A two-helix minibinder against a bacterial ribonuclease HI family protein

The binder covers a surface made mostly of loops, with a few helical turns and a little strand. Exposed leucines and a tyrosine lie among lysines, arginines and polar side chains. The target is a ribonuclease HI family protein from bacteria.

Target sequence: MKAFIDGASRGNPGPASTGVQLLDDSGAVLKEHGRTLGVQTNNVAEYEALLDALRLAKDLGATELLVHSDSLLLVKQVQGEYRVKNAGLALLKAKAAALIREFSVVKLVHVRRELNKDADRLANMALDGTPI

Starting binder: QSLLEILYSMYNEAQNKIQRAIDELEEAKEELEEGGGDPELEAEIKELDKEIEELDDEAQELEMLIQALAAQ

The two are predicted to dock like this:
Amino acid sequence: MKAFIDGASRGNPGPASTGVQLLDDSGAVLKEHGRTLGVQTNNVAEYEALLDALRLAKDLGATELLVHSDSLLLVKQVQGEYRVKNAGLALLKAKAAALIREFSVVKLVHVRRELNKDADRLANMALDGTPI
Amino acid sequence: QSLLEILYSMYNEAQNKIQRAIDELEEAKEELEEGGGDPELEAEIKELDKEIEELDDEAQELEMLIQALAAQ
Repeated sequence: MKAFIDGASRGNPGPASTGVQLLDDSGAVLKEHGRTLGVQTNNVAEYEALLDALRLAKDLGATELLVHSDSLLLVKQVQGEYRVKNAGLALLKAKAAALIREFSVVKLVHVRRELNKDADRLANMALDGTPI
Repeated sequence: QSLLEILYSMYNEAQNKIQRAIDELEEAKEELEEGGGDPELEAEIKELDKEIEELDDEAQELEMLIQALAAQ
């Protein structure tokens, strides 16, 4: 199973959301999801999008997940390459780690924004109040 | 200008610097892949990666101060 995730924040901090698209291995869309977060930073929104993807993938019975994110900071922090000193982000990272342990394999890869447009669209639809 | 507004401005400036350094890092990685190995590009990538982490440390401290102040 593949995931594309995006966190949006209008103002950073500002009105924030998650966008998640889940695909099977053939590229067929399994799930599209968006959720509003209230006023948050973009980094919080990116972590929340990862949590949403892990929860949704688990509910669909995935044991292996490839997560695509356009946030280098998220990928580096979750992989342990960058330090997480912020207590709020550290809590979100710990929640992500707990969910990741329930899978056989989870991989995070950084992708360019141009390759993450569907997740961006879903995050913006949530902020705009557009049904998904 | 309130303390919260000053912290927001500092936080956003830090995030702008991070994004510029990420853009430079991605350009250097693309050039390295096309060129088949270059010690100067590898050194530049390491320095940019370190710079991004140091800027992110600063941004995380500012975010923490913003969150604490907004909760009062």

Every structure and binding outcome here is computed rather than measured. At the start, the binder's first helix runs from target P13 past L72 and L73 to R112 and R113. Its second helix follows the target loop from Y82 to N86 and reaches T41. Each design is compared with the baseline, the best design so far.

Predicted binding after I to L at position 52 and Q to H at position 67 is weaker. In the second helix, L52 adds target L72 and L73 to the isoleucine's packing on Y82, while H67 gives up a faint touch on target N86. Binder E53 also loses its hydrogen bond to the target R83 backbone, which may outweigh the extra packing. Neither swap is kept.

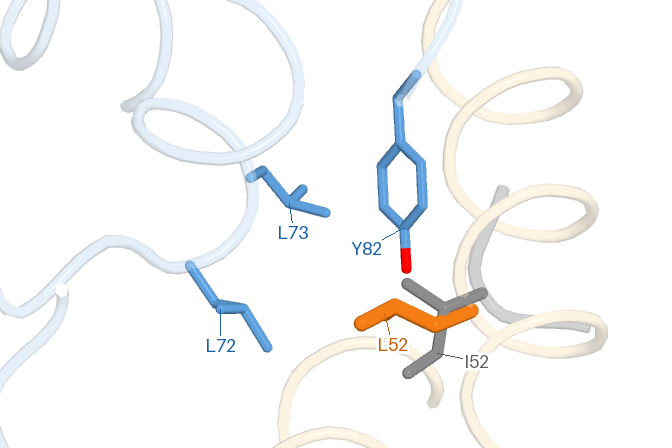
I to L at position 52 beside target L72, L73 and Y82, with the old side chain gray, the new one orange and target residues blue. In every panel, a dashed line is a polar contact in that particular model; only those that persist from model to model count as bonds in the text.

Introducing D to S at position 57 leaves predicted affinity about the same. The aspartate's salt bridges to target R83 and K85 give way to a serine hydrogen bond with K85. Binder E61 picks up a salt bridge to that lysine, perhaps compensating. The baseline stands.

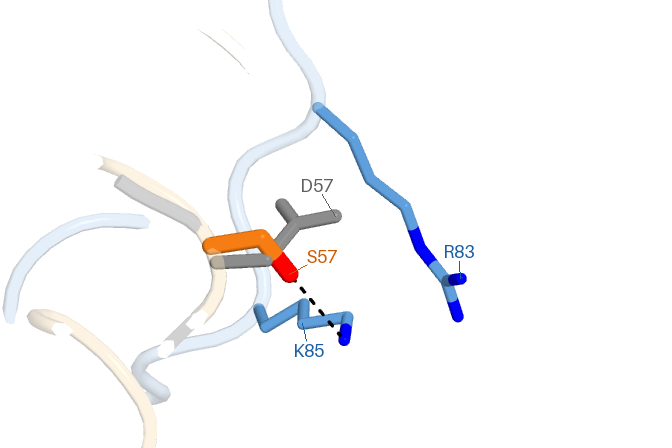
D to S at position 57, with target R83 and K85.

Next is D to L at position 49. Predicted verdict: a large loss. The aspartate pairs with target K76 and both packs against and hydrogen-bonds to Y82, whereas the leucine design has no reliable placement. Leucine can neither pair with a charge nor hydrogen-bond through its side chain, a likely cause. D49 stays.

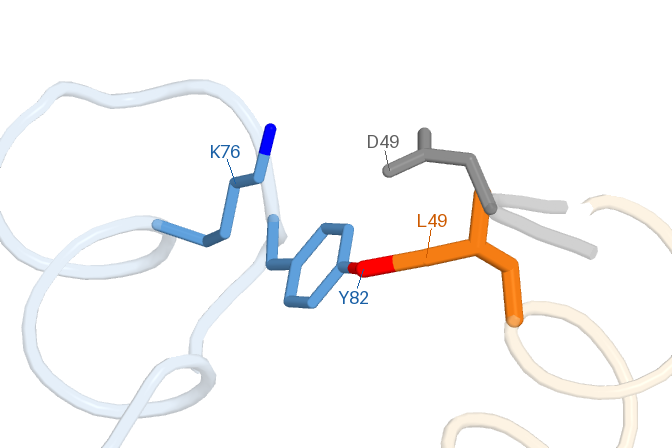
D to L at position 49, with target K76 and Y82.

With I to A at position 52 and E to R at position 53, the binder is expected to bind far less strongly. Both positions still touch target Y82, but the salt bridge and backbone hydrogen bond from position 53 to target R83 disappear. Arginine beside arginine may repel, and alanine offers less packing surface. Both swaps are dropped.

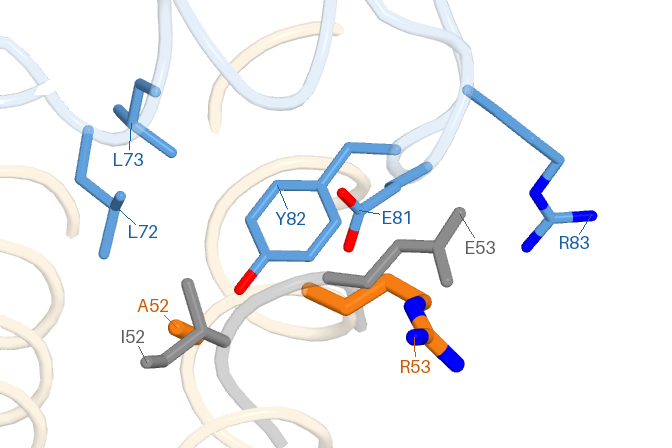
I to A at position 52 and E to R at position 53, with target L72, L73, E81, Y82 and R83.

If the binder undergoes E to L at position 53 alone, the complex is predicted to form less readily. Leucine preserves the packing on target Y82 but loses the polar links to R83, suggesting that packing alone is not enough here. The baseline is unchanged.

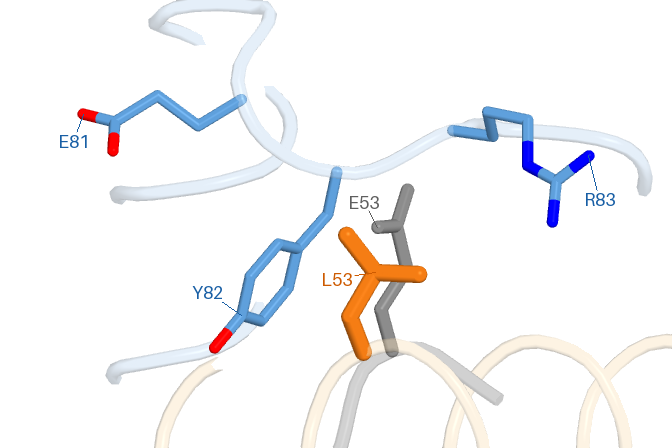
E to L at position 53, with target E81, Y82 and R83.

Modelled binding after E to L at position 53 together with D to E at position 56 is far weaker. No dependable complex emerges. Binder D56 ordinarily rests on target L73 and hydrogen-bonds to Q77. Since L53 alone costs less, the longer glutamate probably adds a poor fit. The pair is discarded.

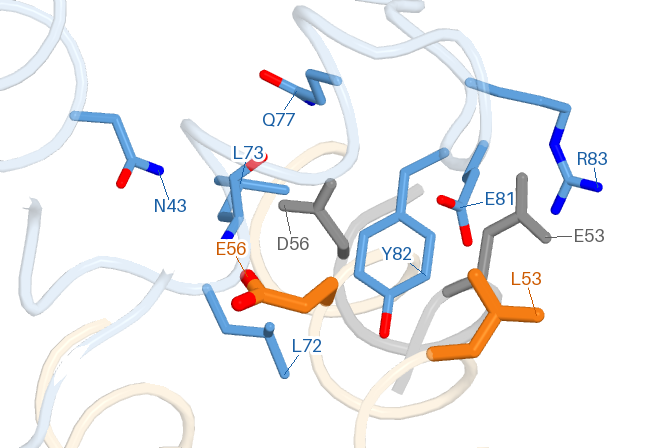
E to L at position 53 and D to E at position 56, with target L73, Q77, Y82 and R83.

Introducing L to Y at position 25 raises predicted affinity. This first-helix leucine only grazes target L72, while the tyrosine packs against it, plausibly because the larger ring spans the gap. Elsewhere, binder E61 pairs with target K85 and binder Y11 slips off target T41. Y25 enters the baseline.

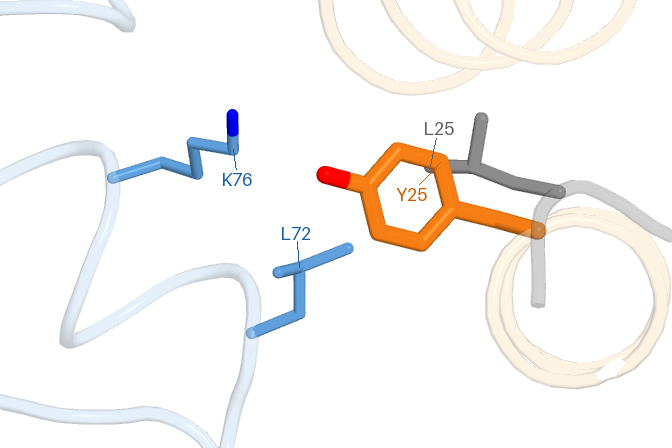
L to Y at position 25, with target L72 and K76.

The next design takes E to L at position 26 and E to H at position 53. Predicted verdict: a gain. L26 keeps the packing on target H110 while surrendering a hydrogen bond to it and a salt bridge to R112. H53 stays on target Y82 and trades the R83 salt bridge for packing on that arginine and a hydrogen bond to its backbone. Binder I22 also reaches target L73. Close fit may matter more than charge here, though the credit cannot be divided. Both swaps are carried forward.

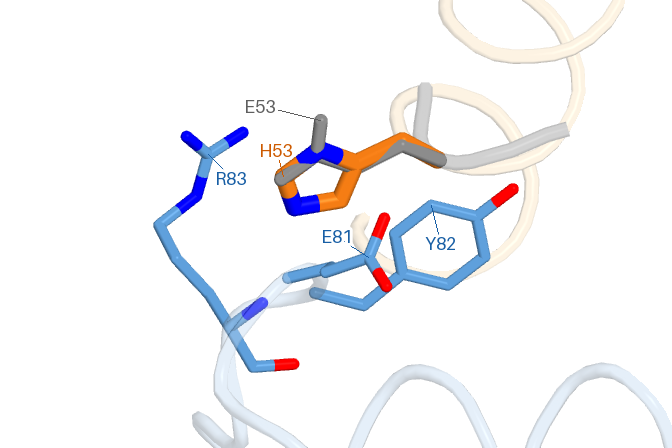
E to H at position 53, with target E81, Y82 and R83.

Given I to F at position 18 and E to M at position 63, the binder is expected to bind far less strongly. Binder I18 sits on target L73 and binder E63 hydrogen-bonds to target T41, but the new design cannot be placed with confidence. Crowding by the ring or loss of the polar link could be responsible. Neither is retained.

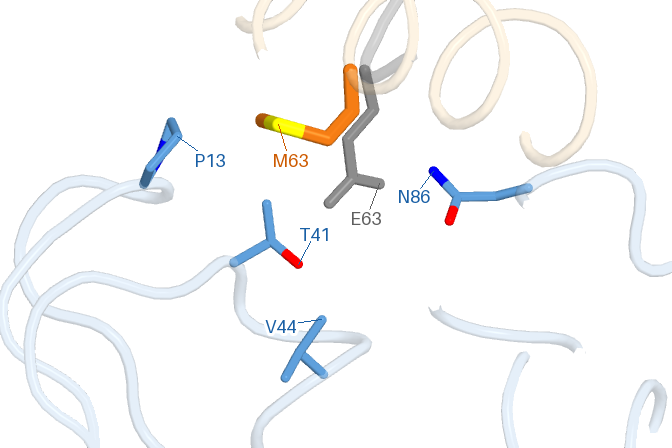
E to M at position 63, laid onto the earlier design's pose, with target P13, T41, V44 and N86.

After L to H at position 26 and I to W at position 52, the complex is predicted to form far less readily. The swaps replace compact side chains lying against target H110 and Y82, and the binding arrangement becomes uncertain. Tryptophan may be too bulky, although the histidine could also contribute. The baseline holds.

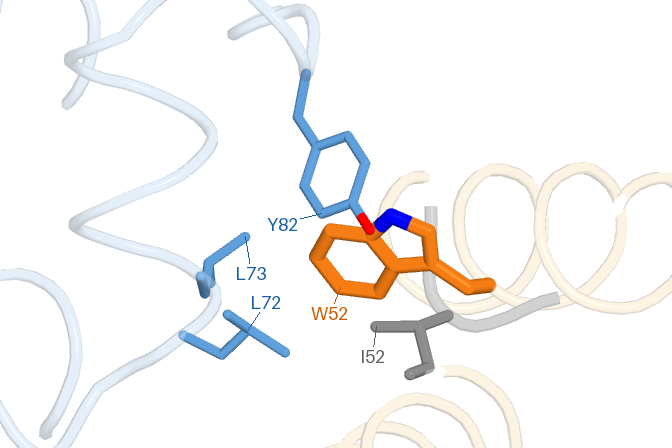
I to W at position 52, with target L72, L73 and Y82.

Computed binding after L to Y at position 26 and H to Y at position 53 is far weaker. Y26 adds packing on target L72 and a hydrogen bond to H110. Y53 still lies against target Y82 and R83 but loses the backbone hydrogen bond, and binder I22 leaves target L73. The larger rings may shift the helices out of their best fit. Both are set aside.

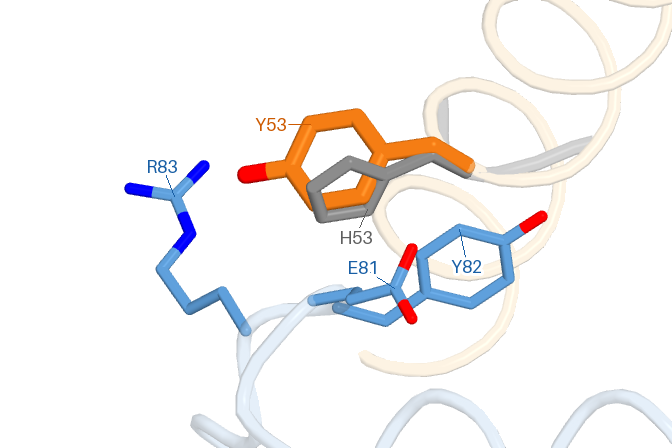
H to Y at position 53, with target E81, Y82 and R83.

Introducing Y to K at position 11 and D to S at position 57 sharply lowers predicted affinity. No convincing pose remains. Binder Y11 covers target N12, P13 and T41, a broad contact that lysine is poorly shaped to make. Suspicion falls more on K11, since S57 is tolerated in the starting binder, though the background now differs. The pair is dropped.

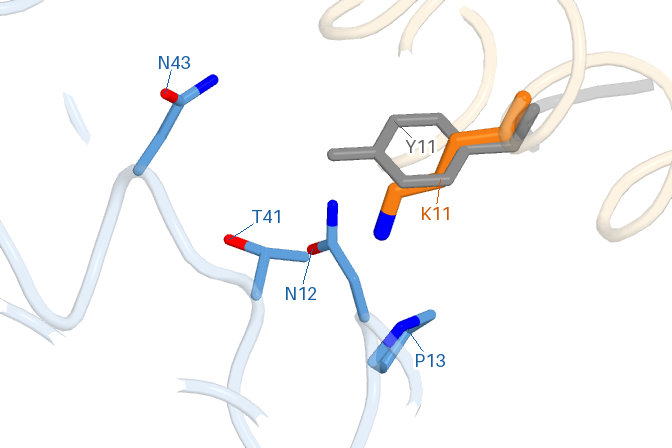
Y to K at position 11, laid onto the earlier design's pose, with target N12, P13, T41 and N43.

Next come E to A at position 30 and Q to V at position 60. Predicted verdict: a large loss. Binder E30 pairs with target R112, while binder Q60 hydrogen-bonds to the backbone of target R83, K85 and N86. Neither replacement side chain can do that work, which may be why the model finds no secure placement. The baseline stays.

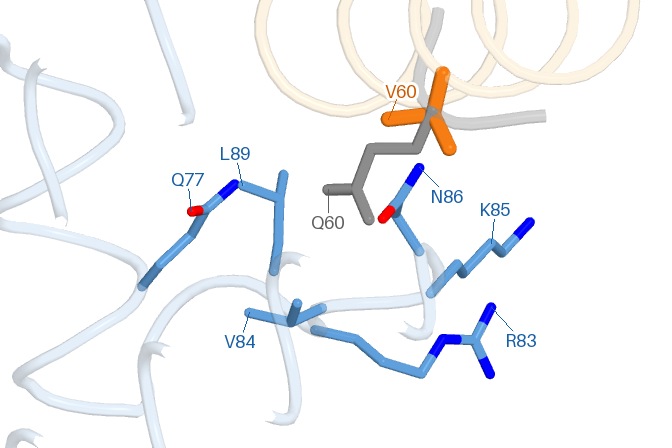
Q to V at position 60, with target R83, V84, K85, N86 and L89.

With D to S at position 56 and M to S at position 64, the binder is expected to bind about as strongly. S56 only brushes target L73 and Q77, and binder I22 loses L73. Meanwhile S64 replaces packing on target N86 with a hydrogen bond, and binder Q67 also bonds to N86. These changes may cancel, and the swaps are not adopted.

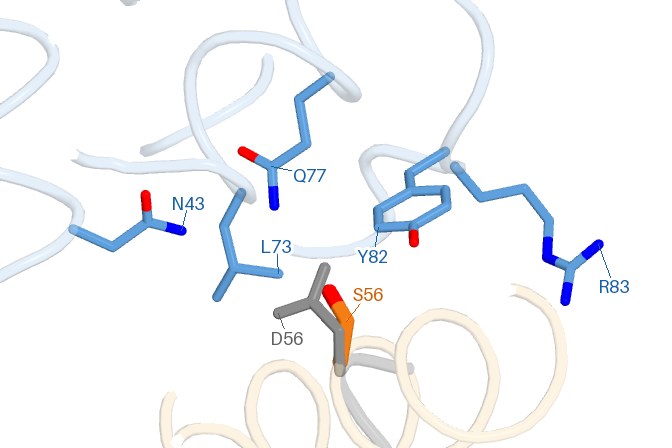
D to S at position 56, with target L73, Q77, Y82 and R83.

If the binder undergoes Y to L at position 11 and I to R at position 22, the complex is predicted to form far less readily. The pose is unresolved. The design removes the ring over target P13 and puts a charge where isoleucine meets target L72 and L73. Either could be costly, and neither is kept.

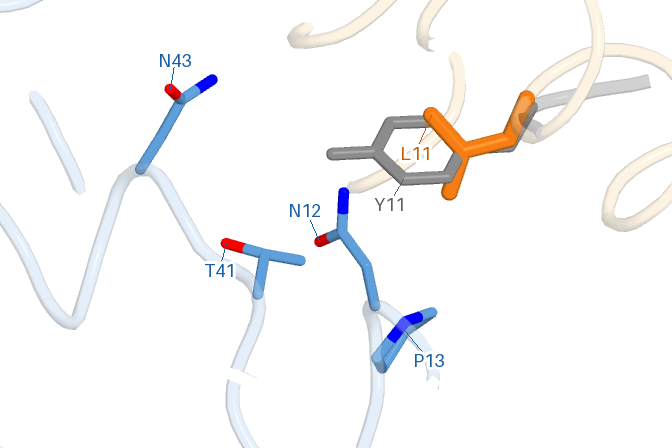
Y to L at position 11, laid onto the earlier design's pose, with target N12, P13, T41 and N43.

Predicted binding after L to N at position 26 is far weaker. Asparagine scarcely reaches target H110, and binder I22 comes off target L73. A new hydrogen bond from binder E63 to target N86 apparently cannot make up for this. Position 26 seems to need real packing on H110, and L26 stays.

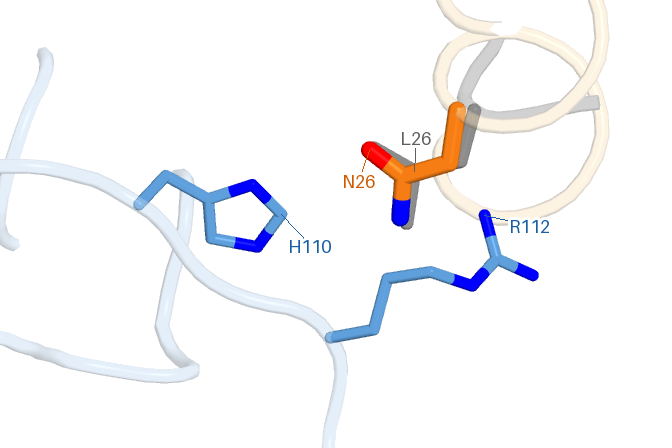
L to N at position 26, with target H110 and R112.

Introducing N to Q at position 12 and E to R at position 63 greatly lowers modelled affinity. No trustworthy pose results. Binder N12 has only a glancing contact with target G11 and N12, so disruption of the link from binder E63 to target T41 is the likelier, unproven, cause. Both are discarded.

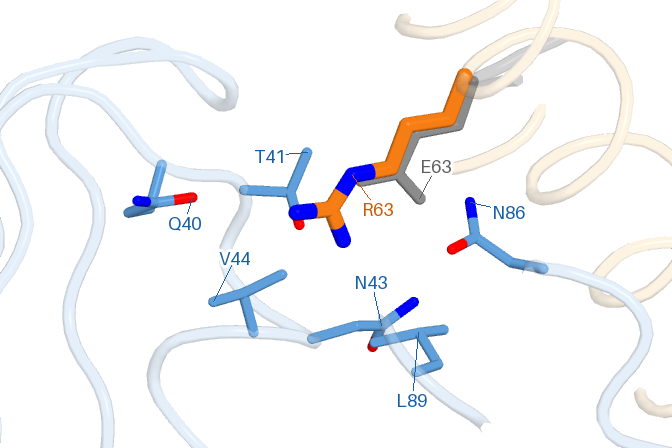
E to R at position 63, laid onto the earlier design's pose, with target T41, N43, V44 and N86.

The next design has Q to D at position 15 and I to M at position 66. Predicted verdict: a gain. Q15 skims target N12 and N43, and D15 skims only N12. M66 just reaches target P13, where isoleucine has no lasting contact. Such faint contacts do not explain the result. Both swaps join the baseline.

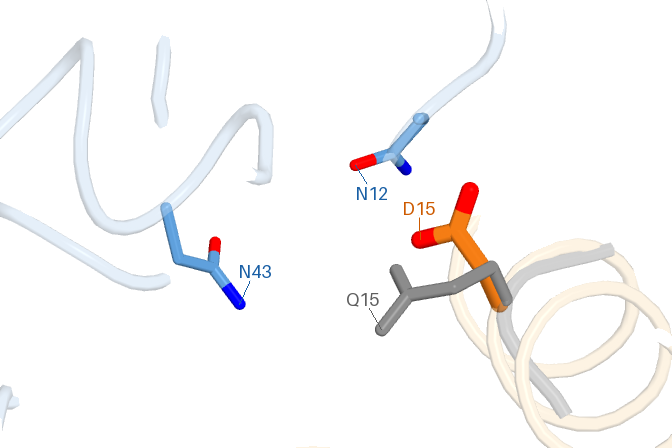
Q to D at position 15, with target N12 and N43.

Given L to V at position 26 and Q to F at position 60, the binder is expected to bind far less strongly. Its placement becomes unreliable. Valine may fall short of target H110, and phenylalanine cannot reproduce the glutamine's side-chain hydrogen bonds to the target loop. Neither is carried forward.

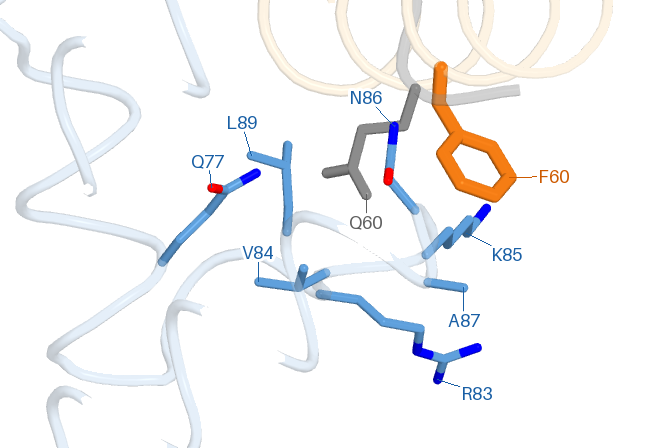
Q to F at position 60, with target R83, V84, K85, N86 and L89.

The best design overall carries D15, Y25, L26, H53 and M66. It is predicted to bind far better than the start, with a confidently modelled interface in which Y25 also hydrogen-bonds to target K76.

Final binder: QSLLEILYSMYNEADNKIQRAIDEYLEAKEELEEGGGDPELEAEIKELDKEIHELDDEAQELEMLMQALAAQ

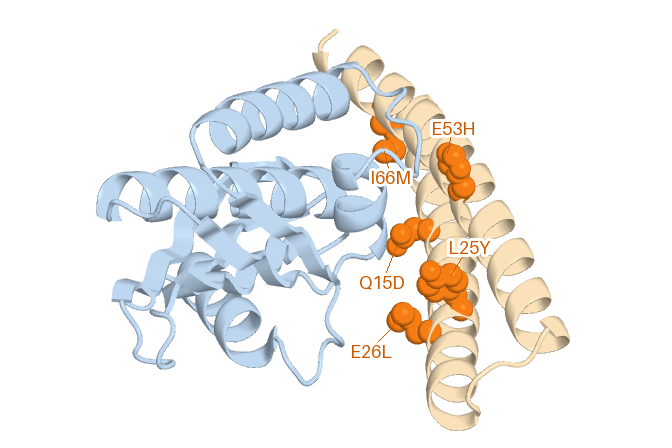
The whole final complex, target pale blue and binder pale orange, with side chains that differ from the start as orange spheres.

On the first helix, the predictions favor nonpolar packing: binder I18, I22 and Y25 over target L72 and L73, L26 against target H110, and the Y11 ring over target P13. On the second, they favor an acid at 49 for target K76 and Y82, a modest hydrophobe at 52, and a side chain at 53 that both packs on Y82 and makes a polar link to R83, with histidine in the best design. They also support keeping Q60 for the target's loop backbone and E63 for target T41, although these, like positions 11, 18 and 22, are changed only in pairs.

Serine appears tolerable at 57, and at 56 and 64 together. The clearest things to avoid are leucine at 49 or 53 and asparagine at 26. Paired swaps also caution against positive charge at 11, 22, 53 or 63, bulky rings at 18, 26, 52, 53 or 60, and a longer acid at 56.